An exposed phenylalanine sits on a loop of the target, a C-type lectin domain-containing protein from the three-spined stickleback (Gasterosteus aculeatus aculeatus). With nearby leucines it forms a hydrophobic patch in an otherwise largely polar site. The binder is a nanobody, and each step makes one edit to the working design, the best found so far. All structures and outcomes here are computer predictions, with binding judged from a modelled interface and never measured.

Target sequence: MFRCSCYLLSTRDGSWENGRKDCRDQGADLVIIDSLEEQKFLSNFTTSRSWFGLSDKDIEGTWKWIDGTPLTAAYWYRDANVVEPNNEGGGSIEGEDCADIEPKPNPQYSWNDLSCNFALRWICEKLA

Starting nanobody: QVQLQESGGGLVQAGGSLRLSCAASGSSVSKAIITWYRQAPGKQREWVATMFIKRPIQYASSVEGRFTLSRDNAKNTVYLQMNSLKPEDTAVYYCNLLDEKGNYWGQGTQVTVSS

Residues are numbered sequentially along each chain, not by an antibody scheme.

Leu98, in the binder's CDR3, rests against the target's Phe118, Ala119 and Leu120. What comes of the edit Leu98 to Ile?

Predicted binding is improved, and the edit enters the working design. Ile98 keeps Phe118 and Leu120 and trades Ala119 for the target's Arg49, while the binder's Phe52 gains contact with target Arg49 and Asn112. Isoleucine is just as large but branches closer to the backbone, so the benefit probably comes from shape.

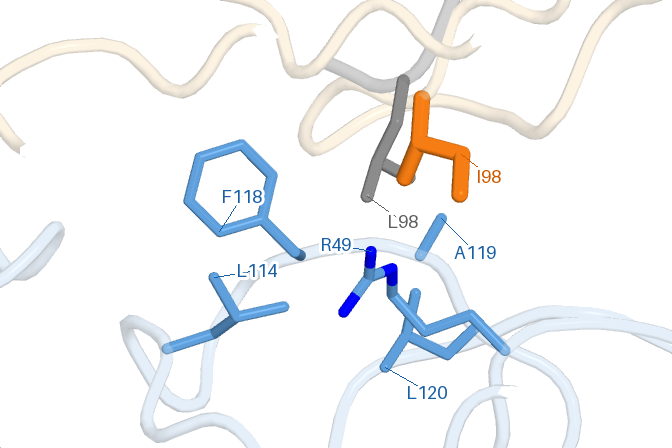
Leu98 to Ile, with the old side chain in gray, the new one in orange, and target Arg49, Leu114, Phe118, Ala119 and Leu120 in blue. These views use one predicted model apiece and draw its polar contacts as dashes; only those that persist from model to model count as bonds in the text.

In CDR2, Phe52 now lies against the target's Arg49, Asn112 and Leu114. How does Phe52 to Tyr fare?

The variant is expected to be a stronger binder and is carried forward. Tyr52 leaves Leu114, stays against Arg49, and forms hydrogen bonds to Arg49 and Asn112. Several contacts shift elsewhere, but the likely gain is a hydroxyl that can engage polar neighbours the bare ring could only touch.

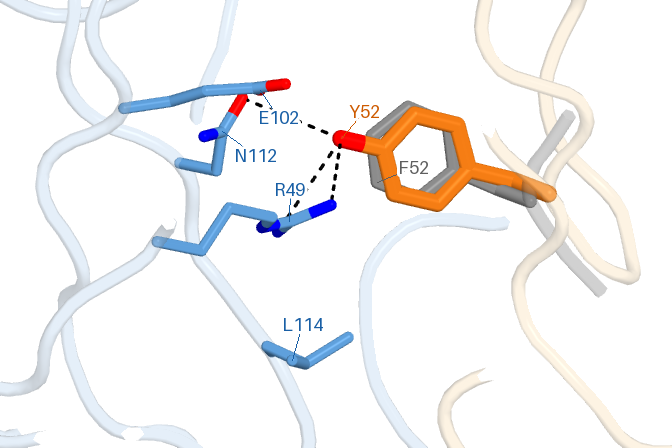
Phe52 to Tyr, with target Arg49, Glu102, Asn112 and Leu114.

Ile33 of CDR1 meets the target's hydrophobic patch at Leu114 and Phe118. What does Ile33 to Leu do?

Predicted binding is reduced, so Ile33 stays. Leucine reaches the same partners, but the binder's Arg45 loses a hydrogen bond to the backbone of target Thr47, and its Arg55 loses touch with target Gly89. The different branching may seat the nanobody less well, though the local contacts do not show how.

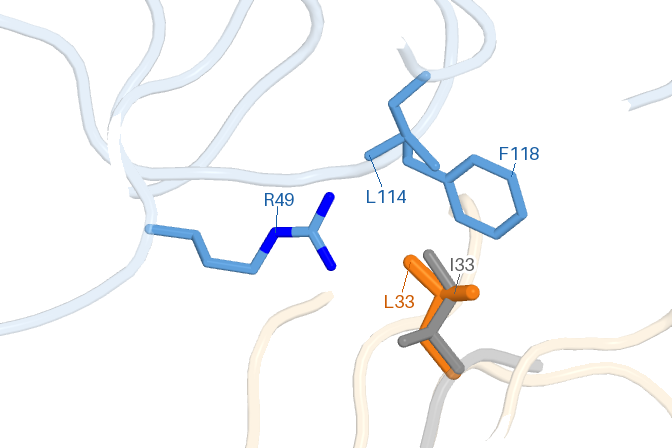
Ile33 to Leu, with target Arg49, Leu114 and Phe118.

Asn103 in CDR3 lies against the target's Asp13 and hydrogen-bonds to it. What follows from Asn103 to Asp?

The edit is predicted to be harmful and is dropped. Asp103 leaves Asp13 for target Leu120, the pose shifts, and the binder's Tyr52 loses its hydrogen bond to target Arg49. An amide can donate a hydrogen bond to a carboxylate, whereas a second carboxylate probably repels it.

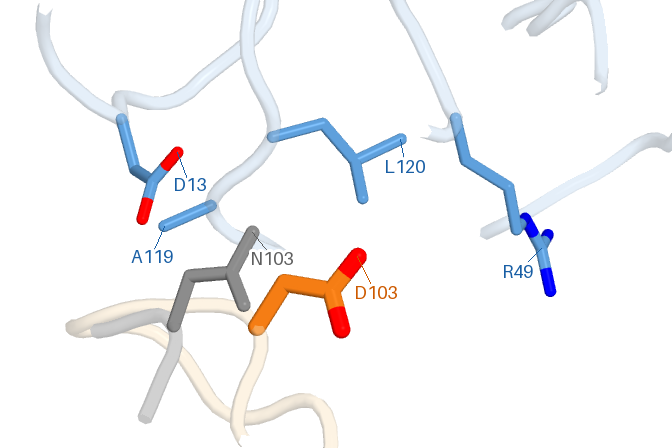
Asn103 to Asp, with target Asp13, Arg49, Ala119 and Leu120.

In the working design, Ile98 sits against the target's Phe118 and Leu120. What is the effect of Ile98 to Arg?

Predicted binding is sharply reduced, and Ile98 is retained. The variant cannot be placed reliably on the target, so its contacts are unknown. A long, charged side chain is presumably hard to bury against this nonpolar patch, especially with the target's positive Arg49 nearby.

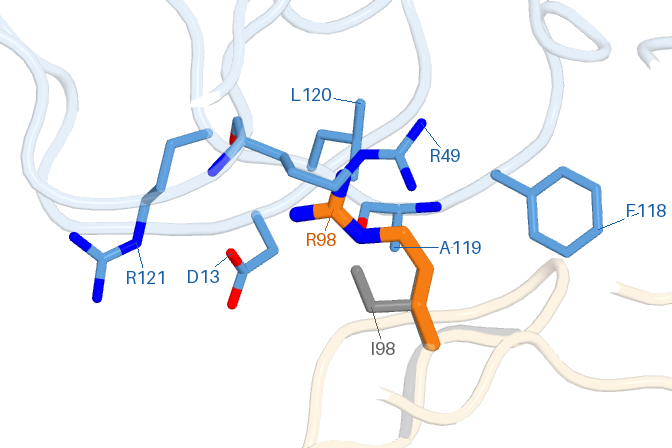
Ile98 to Arg, laid onto the working design's pose, with target residues including Arg49, Phe118, Leu120 and Arg121.

Asp99 of CDR3 forms a backbone-to-backbone hydrogen bond with the target's Ala119. Where does Asp99 to Thr lead?

Predicted binding is greatly improved, and Thr99 joins the working design. The backbone bond persists, and a few contacts disappear elsewhere, including the hydrogen bond from binder Tyr52 to target Asn112, so the contacts do not explain the gain. Threonine favors an extended backbone and may steady this stretch of CDR3, or removing the negative charge may help.

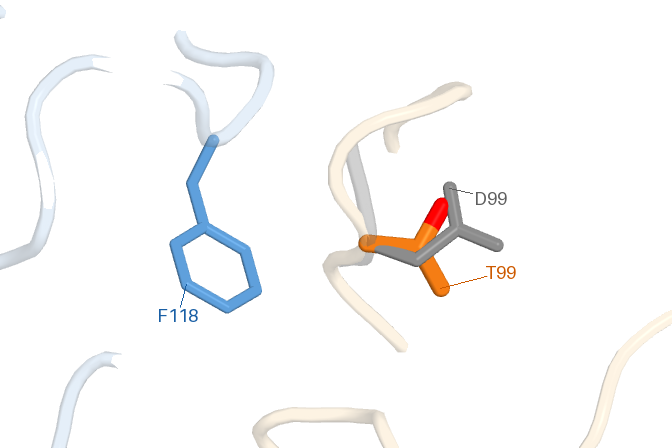
Asp99 to Thr, with target Phe118.

Further along CDR3, Lys101 only grazes the target's Ala119. What happens with Lys101 to Thr?

Predicted binding is unchanged, and the working design keeps lysine. Threonine makes the same faint contact, which suggests that neither side chain contributes much to the interface.

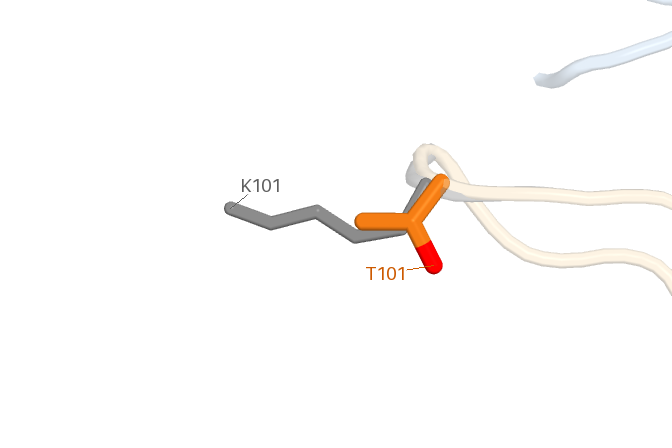
Lys101 to Thr, with no target residue close enough to draw.

The binder's Asn103 still holds its hydrogen bond to the target's Asp13. How does the design respond to Asn103 to Lys?

It is expected to be a much weaker binder, and Asn103 stays. No dependable bound arrangement emerges. Lysine could in principle pair with Asp13, but it may be too long for the space, or be repelled by the target's nearby Arg49 and Arg121. Together with the aspartate result, this points to a preference for a compact, neutral hydrogen-bond donor.

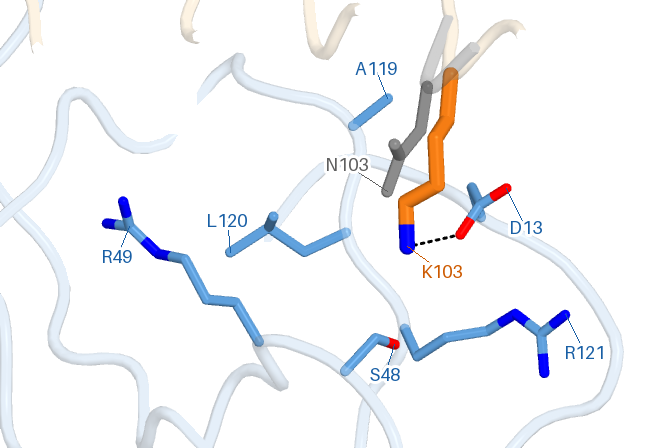
Asn103 to Lys, with target residues including Asp13, Arg49 and Arg121.

Tyr59 in CDR2 makes only glancing contact with the target's Tyr77. What does Tyr59 to Asn bring?

The edit is predicted to be harmless, but offers no gain and is not kept. Asn59 brushes Tyr77 just as lightly, so the binder's aromatic ring at this position appears to do little for the interface.

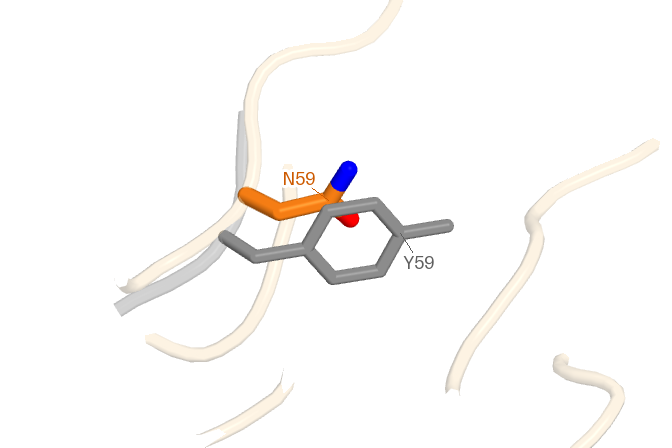
Tyr59 to Asn, with no target residue within drawing range.

Its neighbour Gln58 leans on the target's Tyr77 and hydrogen-bonds to target Glu84. How does Gln58 to Trp turn out?

Predicted binding is reduced, and glutamine remains. Trp58 finds no lasting partner, and the binder's Pro56 comes away from target Val82. The bulky ring probably cannot fit where the slender amide reaches both tyrosine and glutamate.

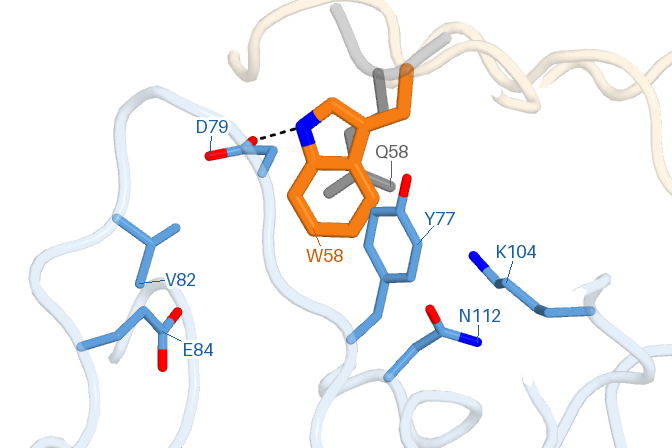
Gln58 to Trp, with target residues including Tyr77, Val82 and Glu84.

This step returns to the binder's Lys101, still at the very edge of target Ala119. What results from Lys101 to Arg?

Predicted binding is unchanged, so the edit is set aside. Arginine also just skims Ala119. Keeping the charge and removing it give the same answer, as would be expected of a side chain that faces mostly solvent.

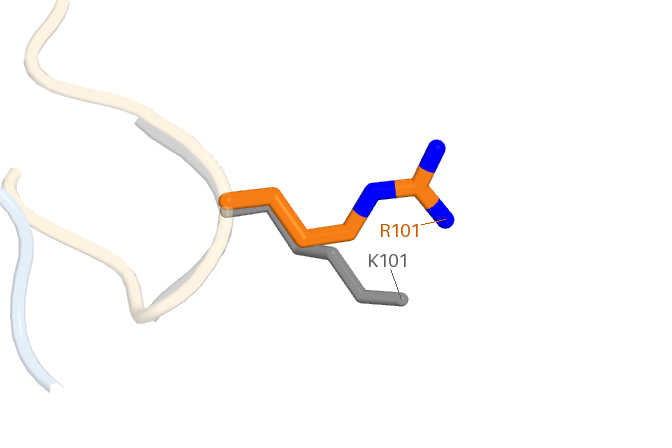
Lys101 to Arg, with no target residue near enough to show.

Glu100 in CDR3 lies along the target's Asn117 and Phe118. What is the outcome of Glu100 to Met?

The swap is predicted to be harmless, and without a gain the working design keeps Glu100. Methionine touches the same residues. The contact probably depends on the carbon stretch common to both side chains more than on the charged tip.

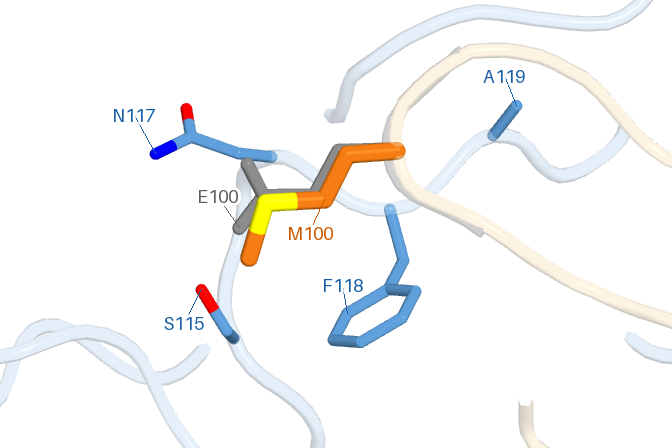
Glu100 to Met, with target Ser115, Asn117, Phe118 and Ala119.

Arg55 of CDR2 forms salt bridges with the target's Glu84 and Asp113, and hydrogen bonds to its Asn86 and the Asp113 backbone. What comes of Arg55 to Met?

The variant is expected to be a weaker binder and is discarded. Met55 settles against target Glu88 and Gly89 instead, and binder Pro56 loses target Val82. Methionine is long and flexible too, but lacks the charge and hydrogen-bond donors that seem to suit this acidic pocket.

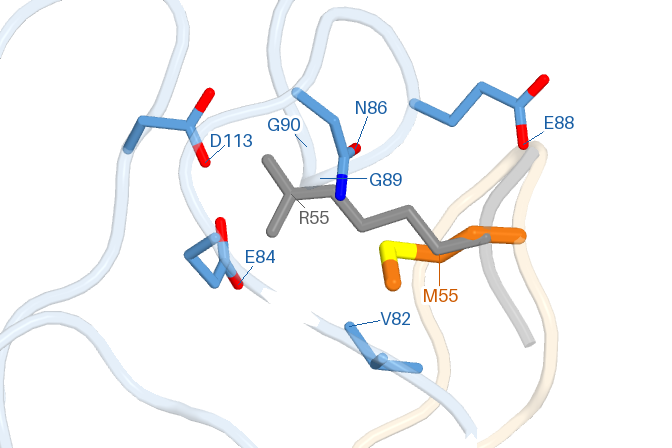
Arg55 to Met, with target residues including Glu84, Asn86, Glu88, Gly89 and Asp113.

The binder's Tyr52 now hydrogen-bonds to target Arg49 and rests against it and Gly89. What does Tyr52 to Lys do?

The edit is predicted to be very harmful, and Tyr52 stays. Lys52 touches target Asn112 and bonds to the Asp113 backbone, but brings a positive charge close to Arg49. Meanwhile the binder's Arg55 loses its salt bridges and its own bond to that backbone. Repulsion and disruption of the arginine's network probably both contribute.

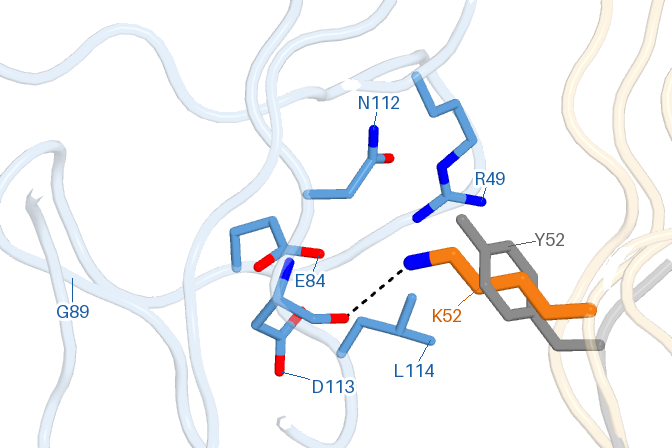
Tyr52 to Lys, with target residues including Arg49, Glu84, Asn112 and Asp113.

Pro56 in CDR2 nestles against the target's Val82. What follows from Pro56 to Tyr?

Predicted binding is reduced, so proline is kept. Tyr56 holds Val82 and adds target Glu88, and further contacts appear elsewhere, yet binder Arg55 loses its salt bridges and its bond to the target backbone. Proline's rigid ring may shape the loop that aims Arg55, a role the extra contacts apparently cannot replace.

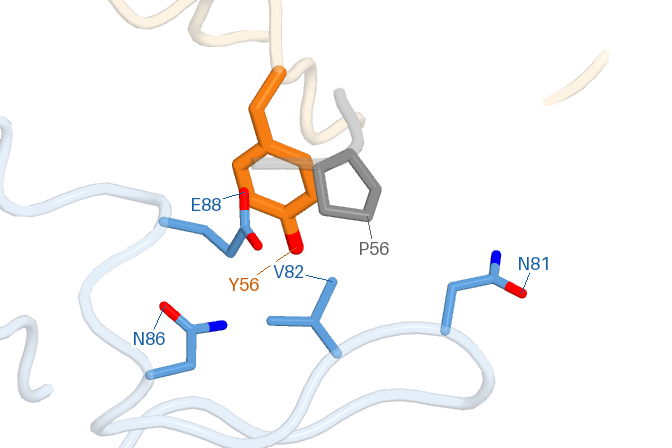
Pro56 to Tyr, with target Asn81, Val82, Asn86 and Glu88.

Lys54, in the same binder loop, touches the target's Glu88. How does Lys54 to His fare?

Predicted binding is unchanged, and Lys54 remains. Histidine only brushes target Glu88 and Gly90. Despite their opposite charges, lysine and Glu88 form no salt bridge in the model, which may be why loosening their contact costs so little.

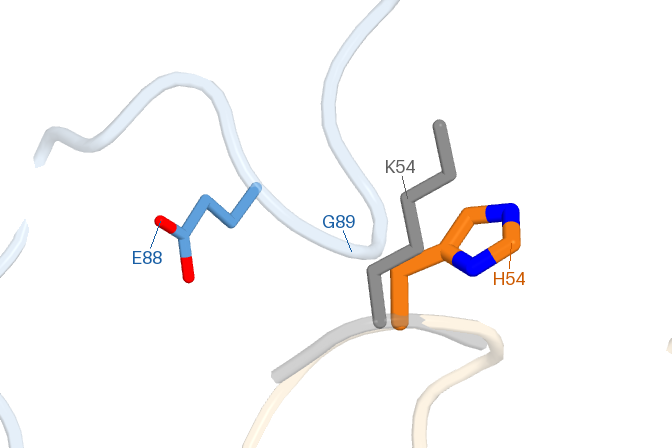
Lys54 to His, with target Glu88 and Gly89.

The best design overall carries Leu98 to Ile, Phe52 to Tyr and Asp99 to Thr. Its predicted binding is greatly improved over the start, although confidence in the modelled interface is only moderate.

Final nanobody: QVQLQESGGGLVQAGGSLRLSCAASGSSVSKAIITWYRQAPGKQREWVATMYIKRPIQYASSVEGRFTLSRDNAKNTVYLQMNSLKPEDTAVYYCNLITEKGNYWGQGTQVTVSS

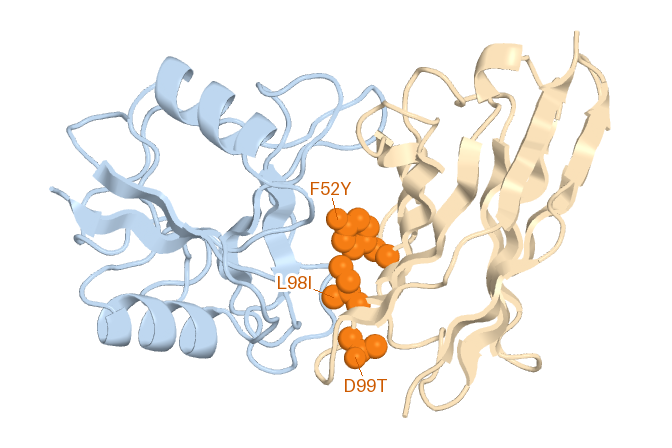
The whole final complex, with the target in pale blue, the binder in pale orange and the side chains that differ from the start as orange spheres.

The predictions favor a binder that covers the target's Leu114, Phe118 and Leu120 with compact hydrophobic side chains, with isoleucine preferred to leucine at both binder positions 33 and 98. Beside this patch, threonine is strongly preferred to aspartate at position 99, whose backbone pairs with target Ala119, though the reason is uncertain.

Across the polar part of the site, they favor specific partners from the binder: Tyr52 for the target's Arg49, Arg55 for its Glu84 and Asp113, Gln58 for its Tyr77 and Glu84, and Asn103 for its Asp13. The binder's Pro56 appears to support Arg55, while its positions 54, 59, 100 and 101 tolerate the substitutions tried.

The predictions argue most strongly against arginine at binder position 98 and lysine at 52 or 103, all near the target's Arg49. They also disfavor an acid facing target Asp13, a nonpolar replacement for binder Arg55, and bulky aromatic rings at binder positions 56 and 58.